User: The target is a DUF3828 domain-containing protein from Chryseobacterium, with this sequence: MKQVFFYLSIFLLFTSCIKNEPKPKALEADTEIAQKVKTLYATYGKSSDVIYNKPIPKDLFSPELEKTFQEAIDASKADIEKVKKSDHPTDKPLLMEGSIFTSLYEGYTTYKIKSVQLMGTKPVGMTADVTIDFENSQVSPKITWSDTVHLVNTLDSGWKVDNITFSEKFGGKNDLKSNLQSFISGAKK
The starting design is a 63-residue minibinder: VKVVVSDEDADELLRLFRADRAAYLARARELVERGELTINVPGPRDLSEVFEAAGRAIERALR

In silico complex, binder last:
């Protein structure tokens, strides 16, 4: 198959068939795009409780997105404590509620990966734009939409979620980074 | 499958795709990293499947 020809080129340099030869990093990275998208929604697609009760998984998000997401979590936790100690401790604190990693607040029942667009990024590396088709069939008529997960892979760092562009069906172009930044800004007021 | 590439690079990629798949993969990856090749593939695909689909699309487009 294609992988056999690829390894055959490498084996000509070594003149041997080594059963336990480690796989090249490029081949290992080939499977990671869809897997990162699936990990994202497996971690955050079912319950908002995970946002507040577990640390952000390592290597899921780019450093910039992870930092922004952590800042939003910290701001929300601080507001929860502020409200709890206030004169009105039953007031609703500032919370990240509903599905923040997809367009529809009520979330989805199913999704599928529609396409992968591979392109370059500066200064060196690749990006993958993964279009996801979502459905929520708990309402009638059911609701469908598409989001785009933006992954980056720079300098042997592996594929990481860098942003999500949400569907225009729900009132305009929003993205996860901008929504998190707005949340943080709102918490400072 | 949609592929955005210059005519010159498409000709080079087709030649490699037919003659030496390992060389094709290395060159296509290099062109993607340089911003000179963009590939859009339907469905869930790993990276090697994206590059294979691109080679087949170039072959169909150029004969």
């Amino acid at each position: 198959m294609k992988q056999v020809f690829f390894y055959l080129s490498i084996f000509l340099l070594f003149t041997s068939c080594i059963k336990n030869e480690p796989k090249p990093k490029a081949l290992e990275a080939d499977t990671e795009i869809a897997q990162k998208v699936k990990t994202l929604y497996a971690t955050y697609g079912k319950s908002s409780d995970v946002i507040y009760n577990k640390p952000i998984p390592k290597d899921l998000f780019s450093p910039e997105l992870e930092k922004t997401f952590q800042e939003a979590i910290d701001a929300s936790k601080a507001d929860i404590e502020k409200v709890k100690k206030s004169d009105h401790p039953t007031d609703k604190p500032l919370l990240m509620e509903g599905s923040i990693f997809t367009s529809l607040y009520e979330g989805y029942t199913t999704y599928k990966i529609k396409s992968v667009q591979l392109m370059g990024t500066k200064p060196v590396g690749m990006t993958a734009d993964v279009t996801i088709d979502f459905e929520n069939s708990q309402v009638s008529p059911k609701i469908t939409w598409s989001d785009t997960v933006h992954l980056v892979n720079t300098l042997d760092s592996g594929w990481k979620v860098d942003n999500i562009t949400f569907s225009e069906k729900f009132g305009g172009k929003n993205d996860l980074k901008s929504n998190l930044q707005s949340f943080i800004s709102g918490a400072k007021k | 499958v949609k592929v955005v590439v210059s005519d010159e690079d498409a000709d080079e990629l087709l030649r490699l795709f037919r003659a030496d798949r390992a060389a094709y993969l290395a060159r296509a990856r290099e062109l993607v990293e340089r911003g000179e090749l963009t590939i859009n593939v339907p469905g869930p695909r790993d990276l090697s499947e994206v590059f294979e689909a691109a080679g087949r699309a170039i072959e169909r487009a150029l004969r």
How does it sit on the target?

Model: The structures and binding outcomes here are all computed, and none comes from an assay. In the model, the binder's second strand pairs with a target strand: binder Ile39, Val41 and the nearby Gly43 make backbone hydrogen bonds with target Leu118, Val116 and Lys114. The binder's second helix rests against target Met126, its third helix covers target Leu118, and the loop before that helix reaches target Asp30, Thr31 and Ile113.

User: Assume we mutate the binder's glutamate 33 to alanine. Is binding predicted to drop?

Model: Yes, it is predicted to drop sharply. Glu33, on the binder's second helix, lies against target Met126, and with alanine the binder has no reliable placement. A long side chain may be needed to cover the methionine. The starting design remains the running best.

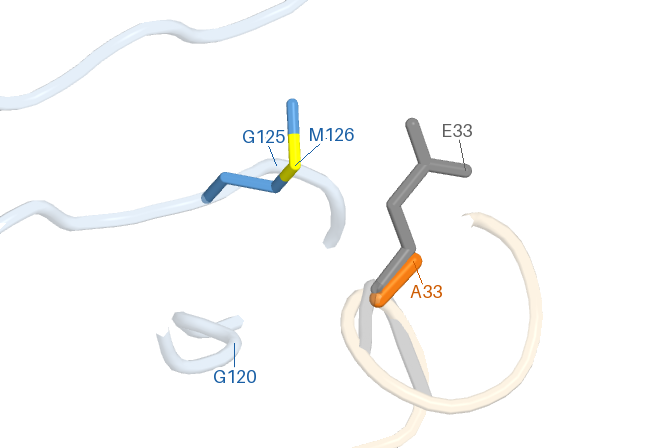
Glutamate 33 to alanine, with the old side chain in gray, the new one in orange, and target Gly120, Gly125 and Met126 in blue. The close-ups each come from a single predicted structure, whose polar contacts are dashed; only those that persist from model to model count as bonds in the text.

User: Can you tell me if leucine 37 to phenylalanine makes this a weaker binder?

Model: Yes, it is predicted to be weaker, so leucine stays. This binder loop residue only grazes target Leu118 and Met119, yet the variant's bound position is uncertain. Such light contacts don't explain the loss.

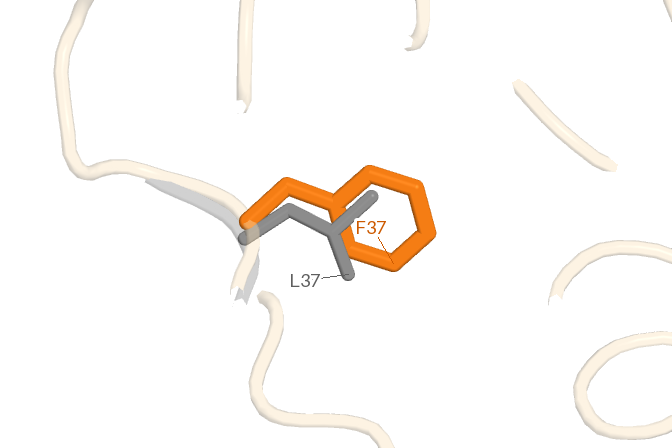
Leucine 37 to phenylalanine, with no target residue near enough to draw.

User: In your view, does proline 44 to glutamate push affinity up or down?

Model: Up, by a large predicted margin. In the binder's loop, Pro44 rests on target Ile113. Glu44 keeps that contact, adds target Ala34 and forms a salt bridge with target Lys38. The binder shifts, bringing its Glu33 near the like-charged target Asp156, but the new charge pair and packing seem to outweigh that. This variant becomes the running best.

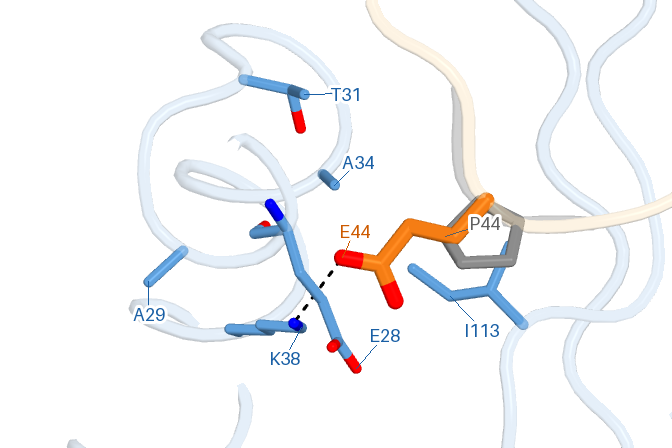
Proline 44 to glutamate, near target Ala34, Lys38 and Ile113.

User: Evaluate the effect of phenylalanine 51 to valine on affinity.

Model: Predicted affinity falls far below that of the running best. Phe51, on the binder's third helix, presses against target Leu118, and the valine variant finds no convincing fit. Valine is probably too short to fill this hydrophobic contact.

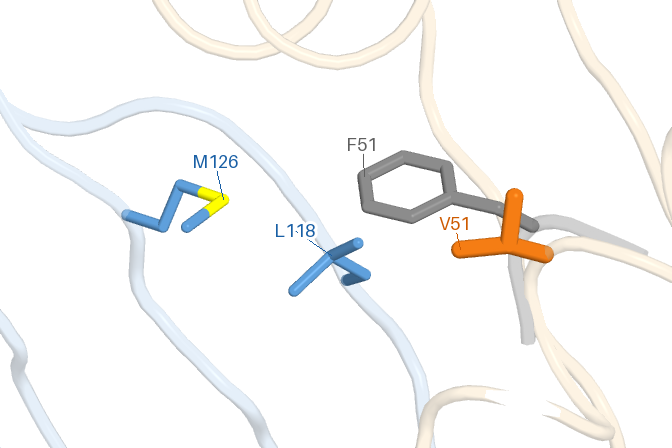
Phenylalanine 51 to valine, with target Leu118 and Met126.

User: Suppose we change glutamate 49 to leucine. Is binding expected to fall?

Model: Yes, it is expected to fall steeply. Glu49 sits on the binder's third helix without any lasting target contact, yet the variant cannot be placed with confidence. The contacts offer no explanation.

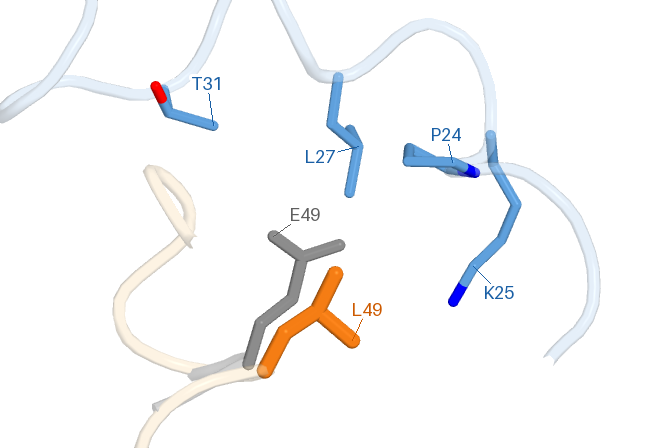
Glutamate 49 to leucine, with target Pro24, Lys25, Leu27 and Thr31.

User: Would glutamate 49 to phenylalanine make it a weaker binder?

Model: Yes, much weaker in the prediction, again with no dependable bound arrangement. Since both hydrophobic replacements fare badly, this helix position may prefer a charged or polar residue even without a steady partner on the target. Glu49 stays.

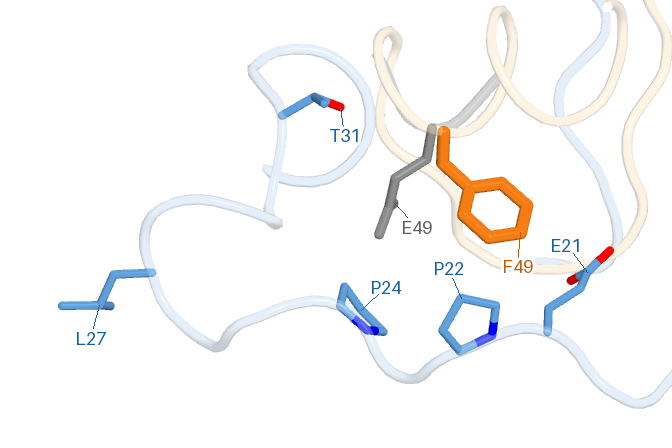
Glutamate 49 to phenylalanine, with target Pro24, Leu27 and Thr31.

User: Which way does valine 5 to histidine move affinity?

Model: Far down, according to the model. Val5 lies in a binder loop and makes no consistent contact with the target, but histidine leaves the docking uncertain. Any effect is presumably indirect, perhaps through the binder's own fold.

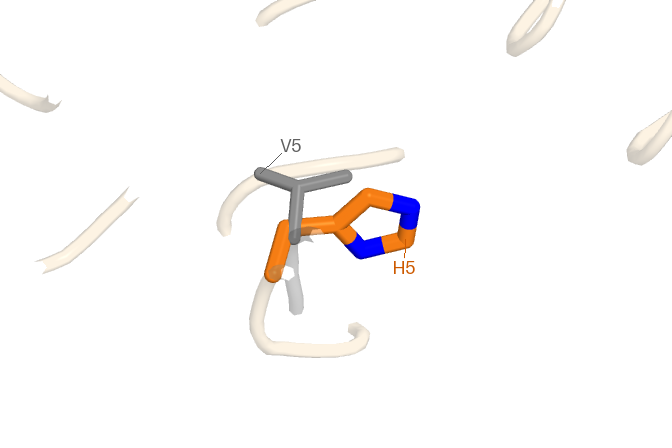
Valine 5 to histidine, with no target residue within drawing range.

User: Assess what proline 42 to serine does to affinity.

Model: Computed affinity decreases greatly. At the end of the binder's second strand, proline and serine alike only brush target Lys114 and Ser115, although the binder shifts. The contacts don't account for the loss, but proline's ring restricts the backbone and may help hold the following loop in shape.

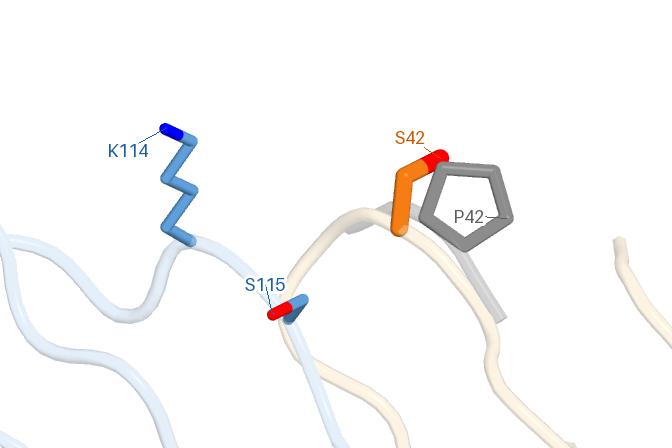
Proline 42 to serine, beside target Lys114 and Ser115.

User: If we introduce threonine 38 to leucine, is binding predicted to drop?

Model: Yes, a large drop is predicted. Either side chain on the binder's second strand lies against target Gln117 and Met119, but in the variant binder Glu33 loses its contact with target Gly125. Threonine branches close to the backbone, which suits strands, so leucine may support the local geometry less well.

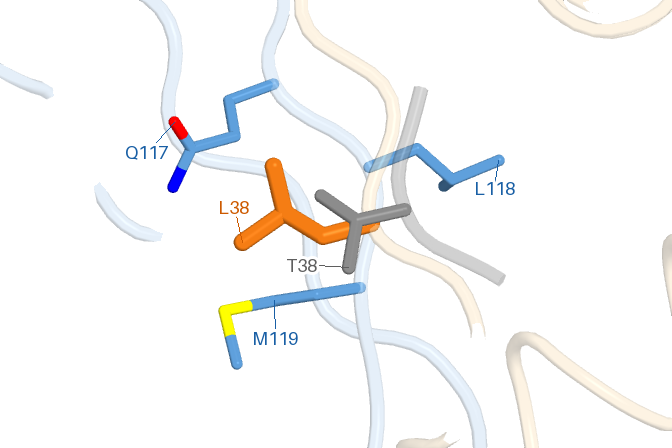
Threonine 38 to leucine, with target Gln117, Leu118 and Met119.

User: I wonder whether glutamate 44 to tyrosine weakens the binder.

Model: Yes, predicted binding is far weaker. Binder Glu44 touches target Ala34 and Ile113 and pairs with target Lys38, whereas the tyrosine variant has no well-defined position. Losing the negative charge opposite the lysine is a likely cause, and Glu44 is kept.

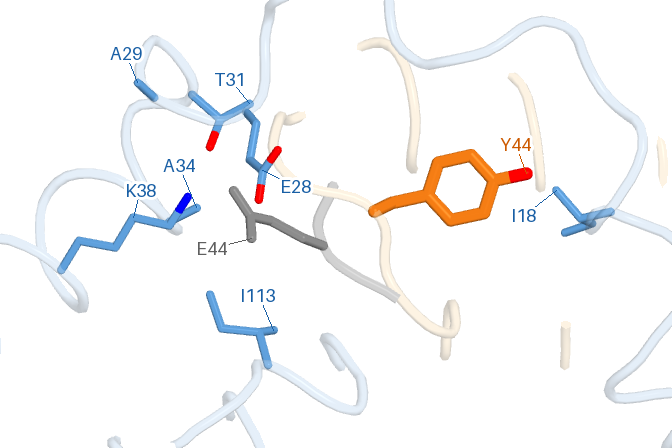
Glutamate 44 to tyrosine, near target Ala34, Lys38 and Ile113.

User: Would you expect aspartate 46 to leucine to push affinity up or down?

Model: Up, the prediction says. In the binder's loop, Asp46 contacts target Thr31, while Leu46 lies against both Asp30 and Thr31. The binder shifts, and the backbone of its Leu47 gains a hydrogen bond to target Asp30, though binder Arg29 loses a salt bridge with target Asp156. Removing a negative charge near Asp30 plausibly lets the loop settle there. The running best now carries Glu44 and Leu46.

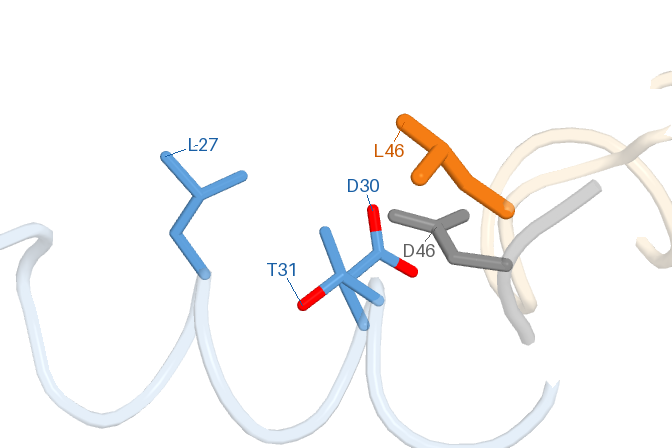
Aspartate 46 to leucine, with target Leu27, Asp30 and Thr31.

User: Evaluate leucine 47 to arginine for its effect on affinity.

Model: Modelled affinity decreases sharply. Leu47, at the start of the binder's third helix, hydrogen-bonds through its backbone to target Asp30 and sets its side chain against target Leu118. With arginine, no trustworthy complex emerges. A long, charged side chain probably suits this hydrophobic spot poorly.

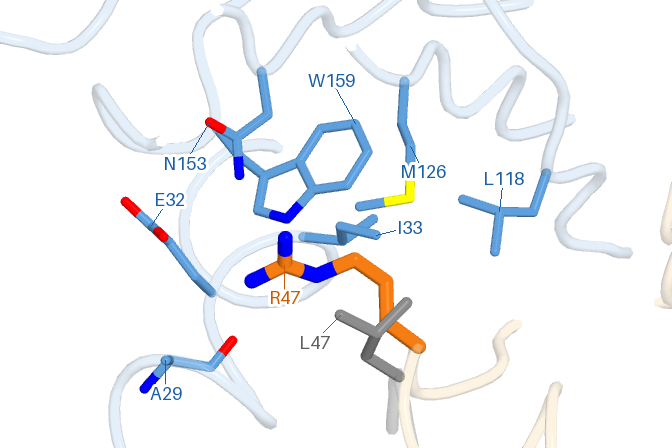
Leucine 47 to arginine, with target Ile33, Leu118, Met126 and Trp159.

User: Assume we change leucine 46 to serine. Is binding predicted to drop?

Model: No, it's predicted to rise. Binder Leu46 rests on target Asp30 and Thr31; serine gives up Thr31 but stays against Asp30 and hydrogen-bonds to it. Binder Leu47 loses the hydrogen bond it gained earlier, while keeping its backbone-to-backbone link with Asp30. Both leucine and serine avoid aspartate's negative charge, and serine's hydroxyl seems the better partner for the target's carboxylate. Ser46 joins Glu44 in the running best.

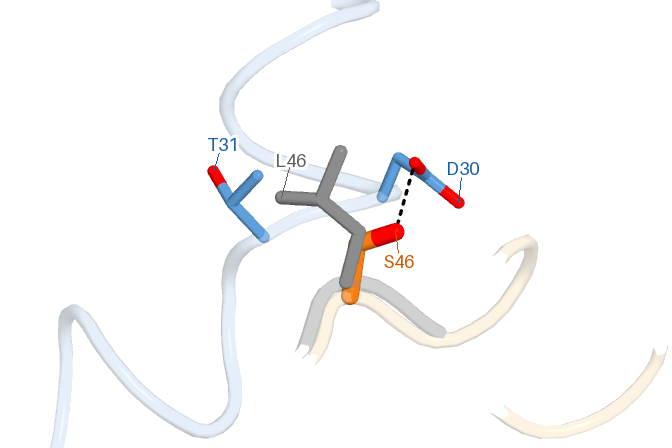
Leucine 46 to serine, beside target Asp30 and Thr31.

User: Can you say whether serine 48 to glutamate gives a weaker binder?

Model: Yes, it is modelled as weaker. Ser48, on the binder's third helix, hydrogen-bonds to target Asp30 through both backbone and side chain. Glutamate loses those bonds and puts a negative charge beside the aspartate, which probably repels it.

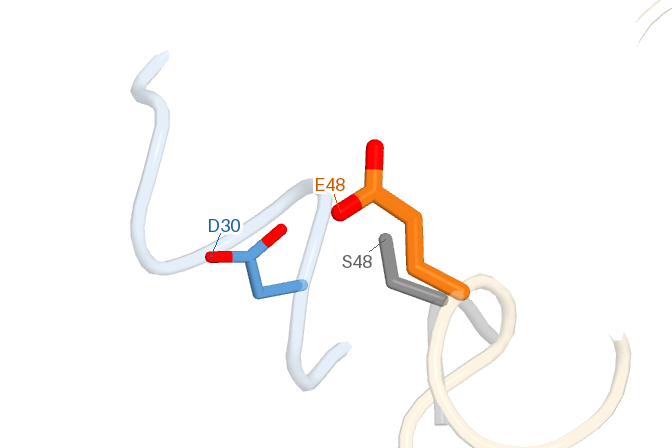
Serine 48 to glutamate, beside target Asp30.

User: Does glutamate 44 to serine send affinity up or down?

Model: Down, and the predicted loss is large. The variant has no secure placement on the target. Serine cannot replace binder Glu44's salt bridge with target Lys38, and it is probably too small to cover target Ala34 and Ile113.

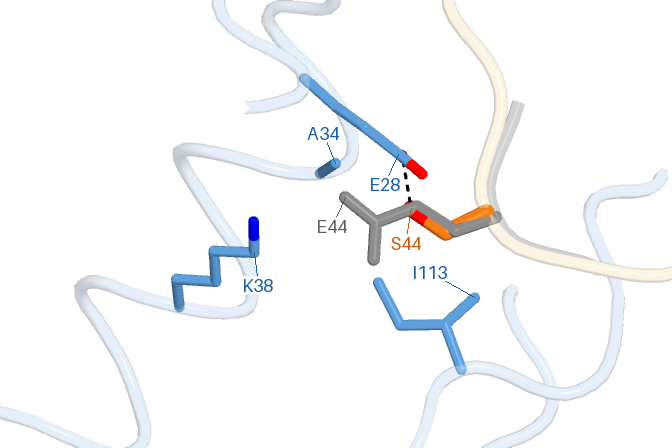
Glutamate 44 to serine, with target Ala34, Lys38 and Ile113.

User: Assess the effect of isoleucine 39 to phenylalanine on affinity.

Model: Predicted affinity decreases greatly. Ile39, in the binder's second strand, pairs its backbone with target Leu118, and with phenylalanine the binding mode becomes unclear. That bond needs no particular side chain, so the bulky ring may instead disturb the packing that positions the strand.

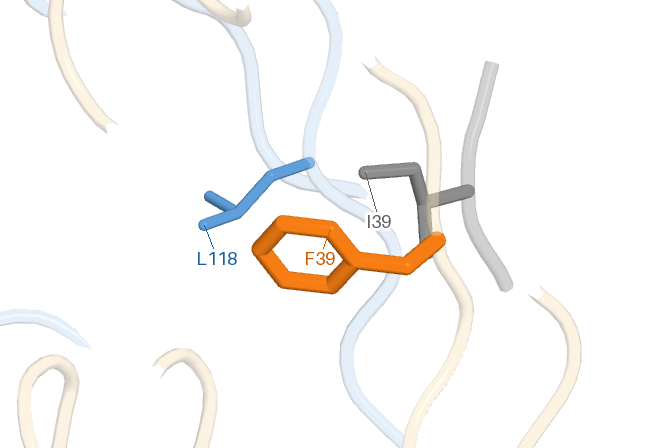
Isoleucine 39 to phenylalanine, beside target Leu118.

User: Suppose we mutate valine 41 to glutamate. Is binding expected to drop?

Model: Yes, it is expected to drop a long way. Both residues make the same backbone hydrogen bond from the binder's second strand to target Val116, so the contacts don't show why. Glutamate favors strands less than valine does, and its charge may be costly beside a hydrophobic residue.

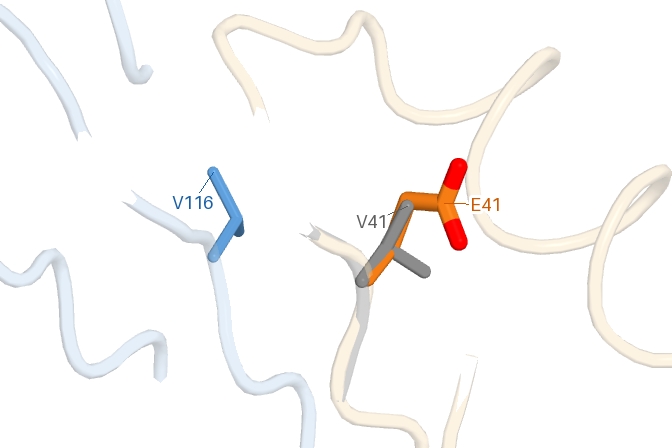
Valine 41 to glutamate, beside target Val116.

User: Does glutamate 44 to phenylalanine make the binder weaker?

Model: Yes, it is predicted to be weaker than the running best. Binder Phe44 keeps the contacts with target Ala34 and Ile113 and adds Ile33 and Val116, but the salt bridge with target Lys38 is gone. The extra packing seems to compensate only partly. Proline, tyrosine, serine and phenylalanine all trail glutamate here, which points to the value of its charge.

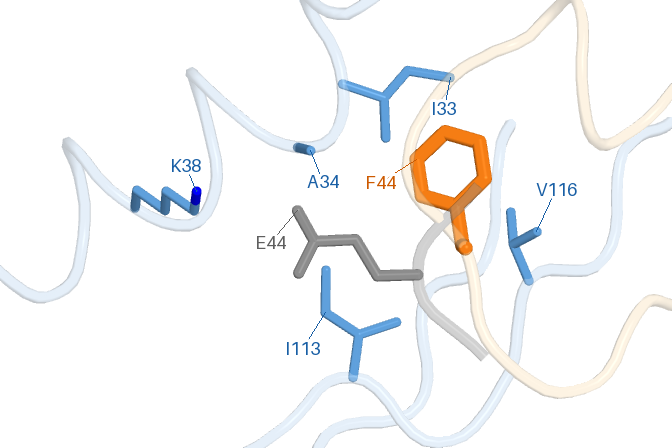
Glutamate 44 to phenylalanine, with target Ile33, Ala34, Lys38, Ile113 and Val116.

User: Which design comes out best overall?

Model: The one that differs from the start by proline 44 to glutamate and aspartate 46 to serine. It is predicted to bind far better than the starting design, and its interface is modelled with confidence.
Its sequence is: VKVVVSDEDADELLRLFRADRAAYLARARELVERGELTINVPGERSLSEVFEAAGRAIERALR

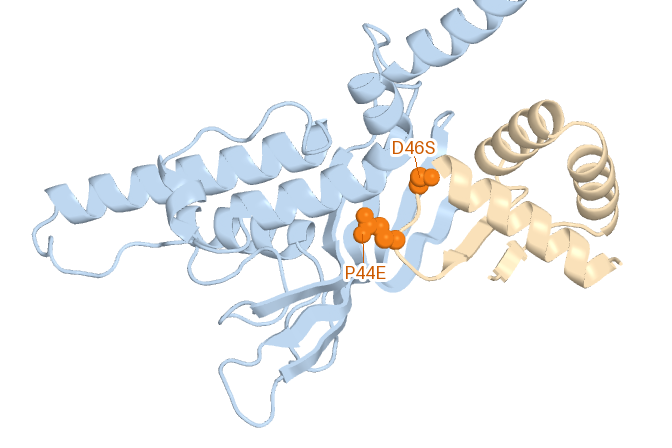
The whole final complex, with the target in pale blue, the binder in pale orange, and binder Glu44 and Ser46 as orange spheres.

User: What does this target want from a binder?

Model: The predictions favor a binder strand paired with the target's Lys114 to Leu118 stretch, with the branched Thr38, Ile39 and Val41 along it, Asn40 hydrogen-bonding to target Gln117, and Pro42 at its end. They favor hydrophobic cover for target Leu118 from binder Val32, Leu47, Val50 and Phe51, and a long side chain such as binder Glu33 against target Met126. Around the loop, they favor glutamate at binder position 44 to pair with target Lys38, and small hydrogen-bond donors, Ser46 and Ser48, facing target Asp30.

They disfavor negative charge beside target Asp30, a charged residue in place of binder Val41 or Leu47, smaller side chains at binder positions 33 and 51, and aromatic bulk at 37 and 39. They also favor keeping binder Val5 and Glu49, where mutations cost much predicted affinity even though neither steadily touches the target.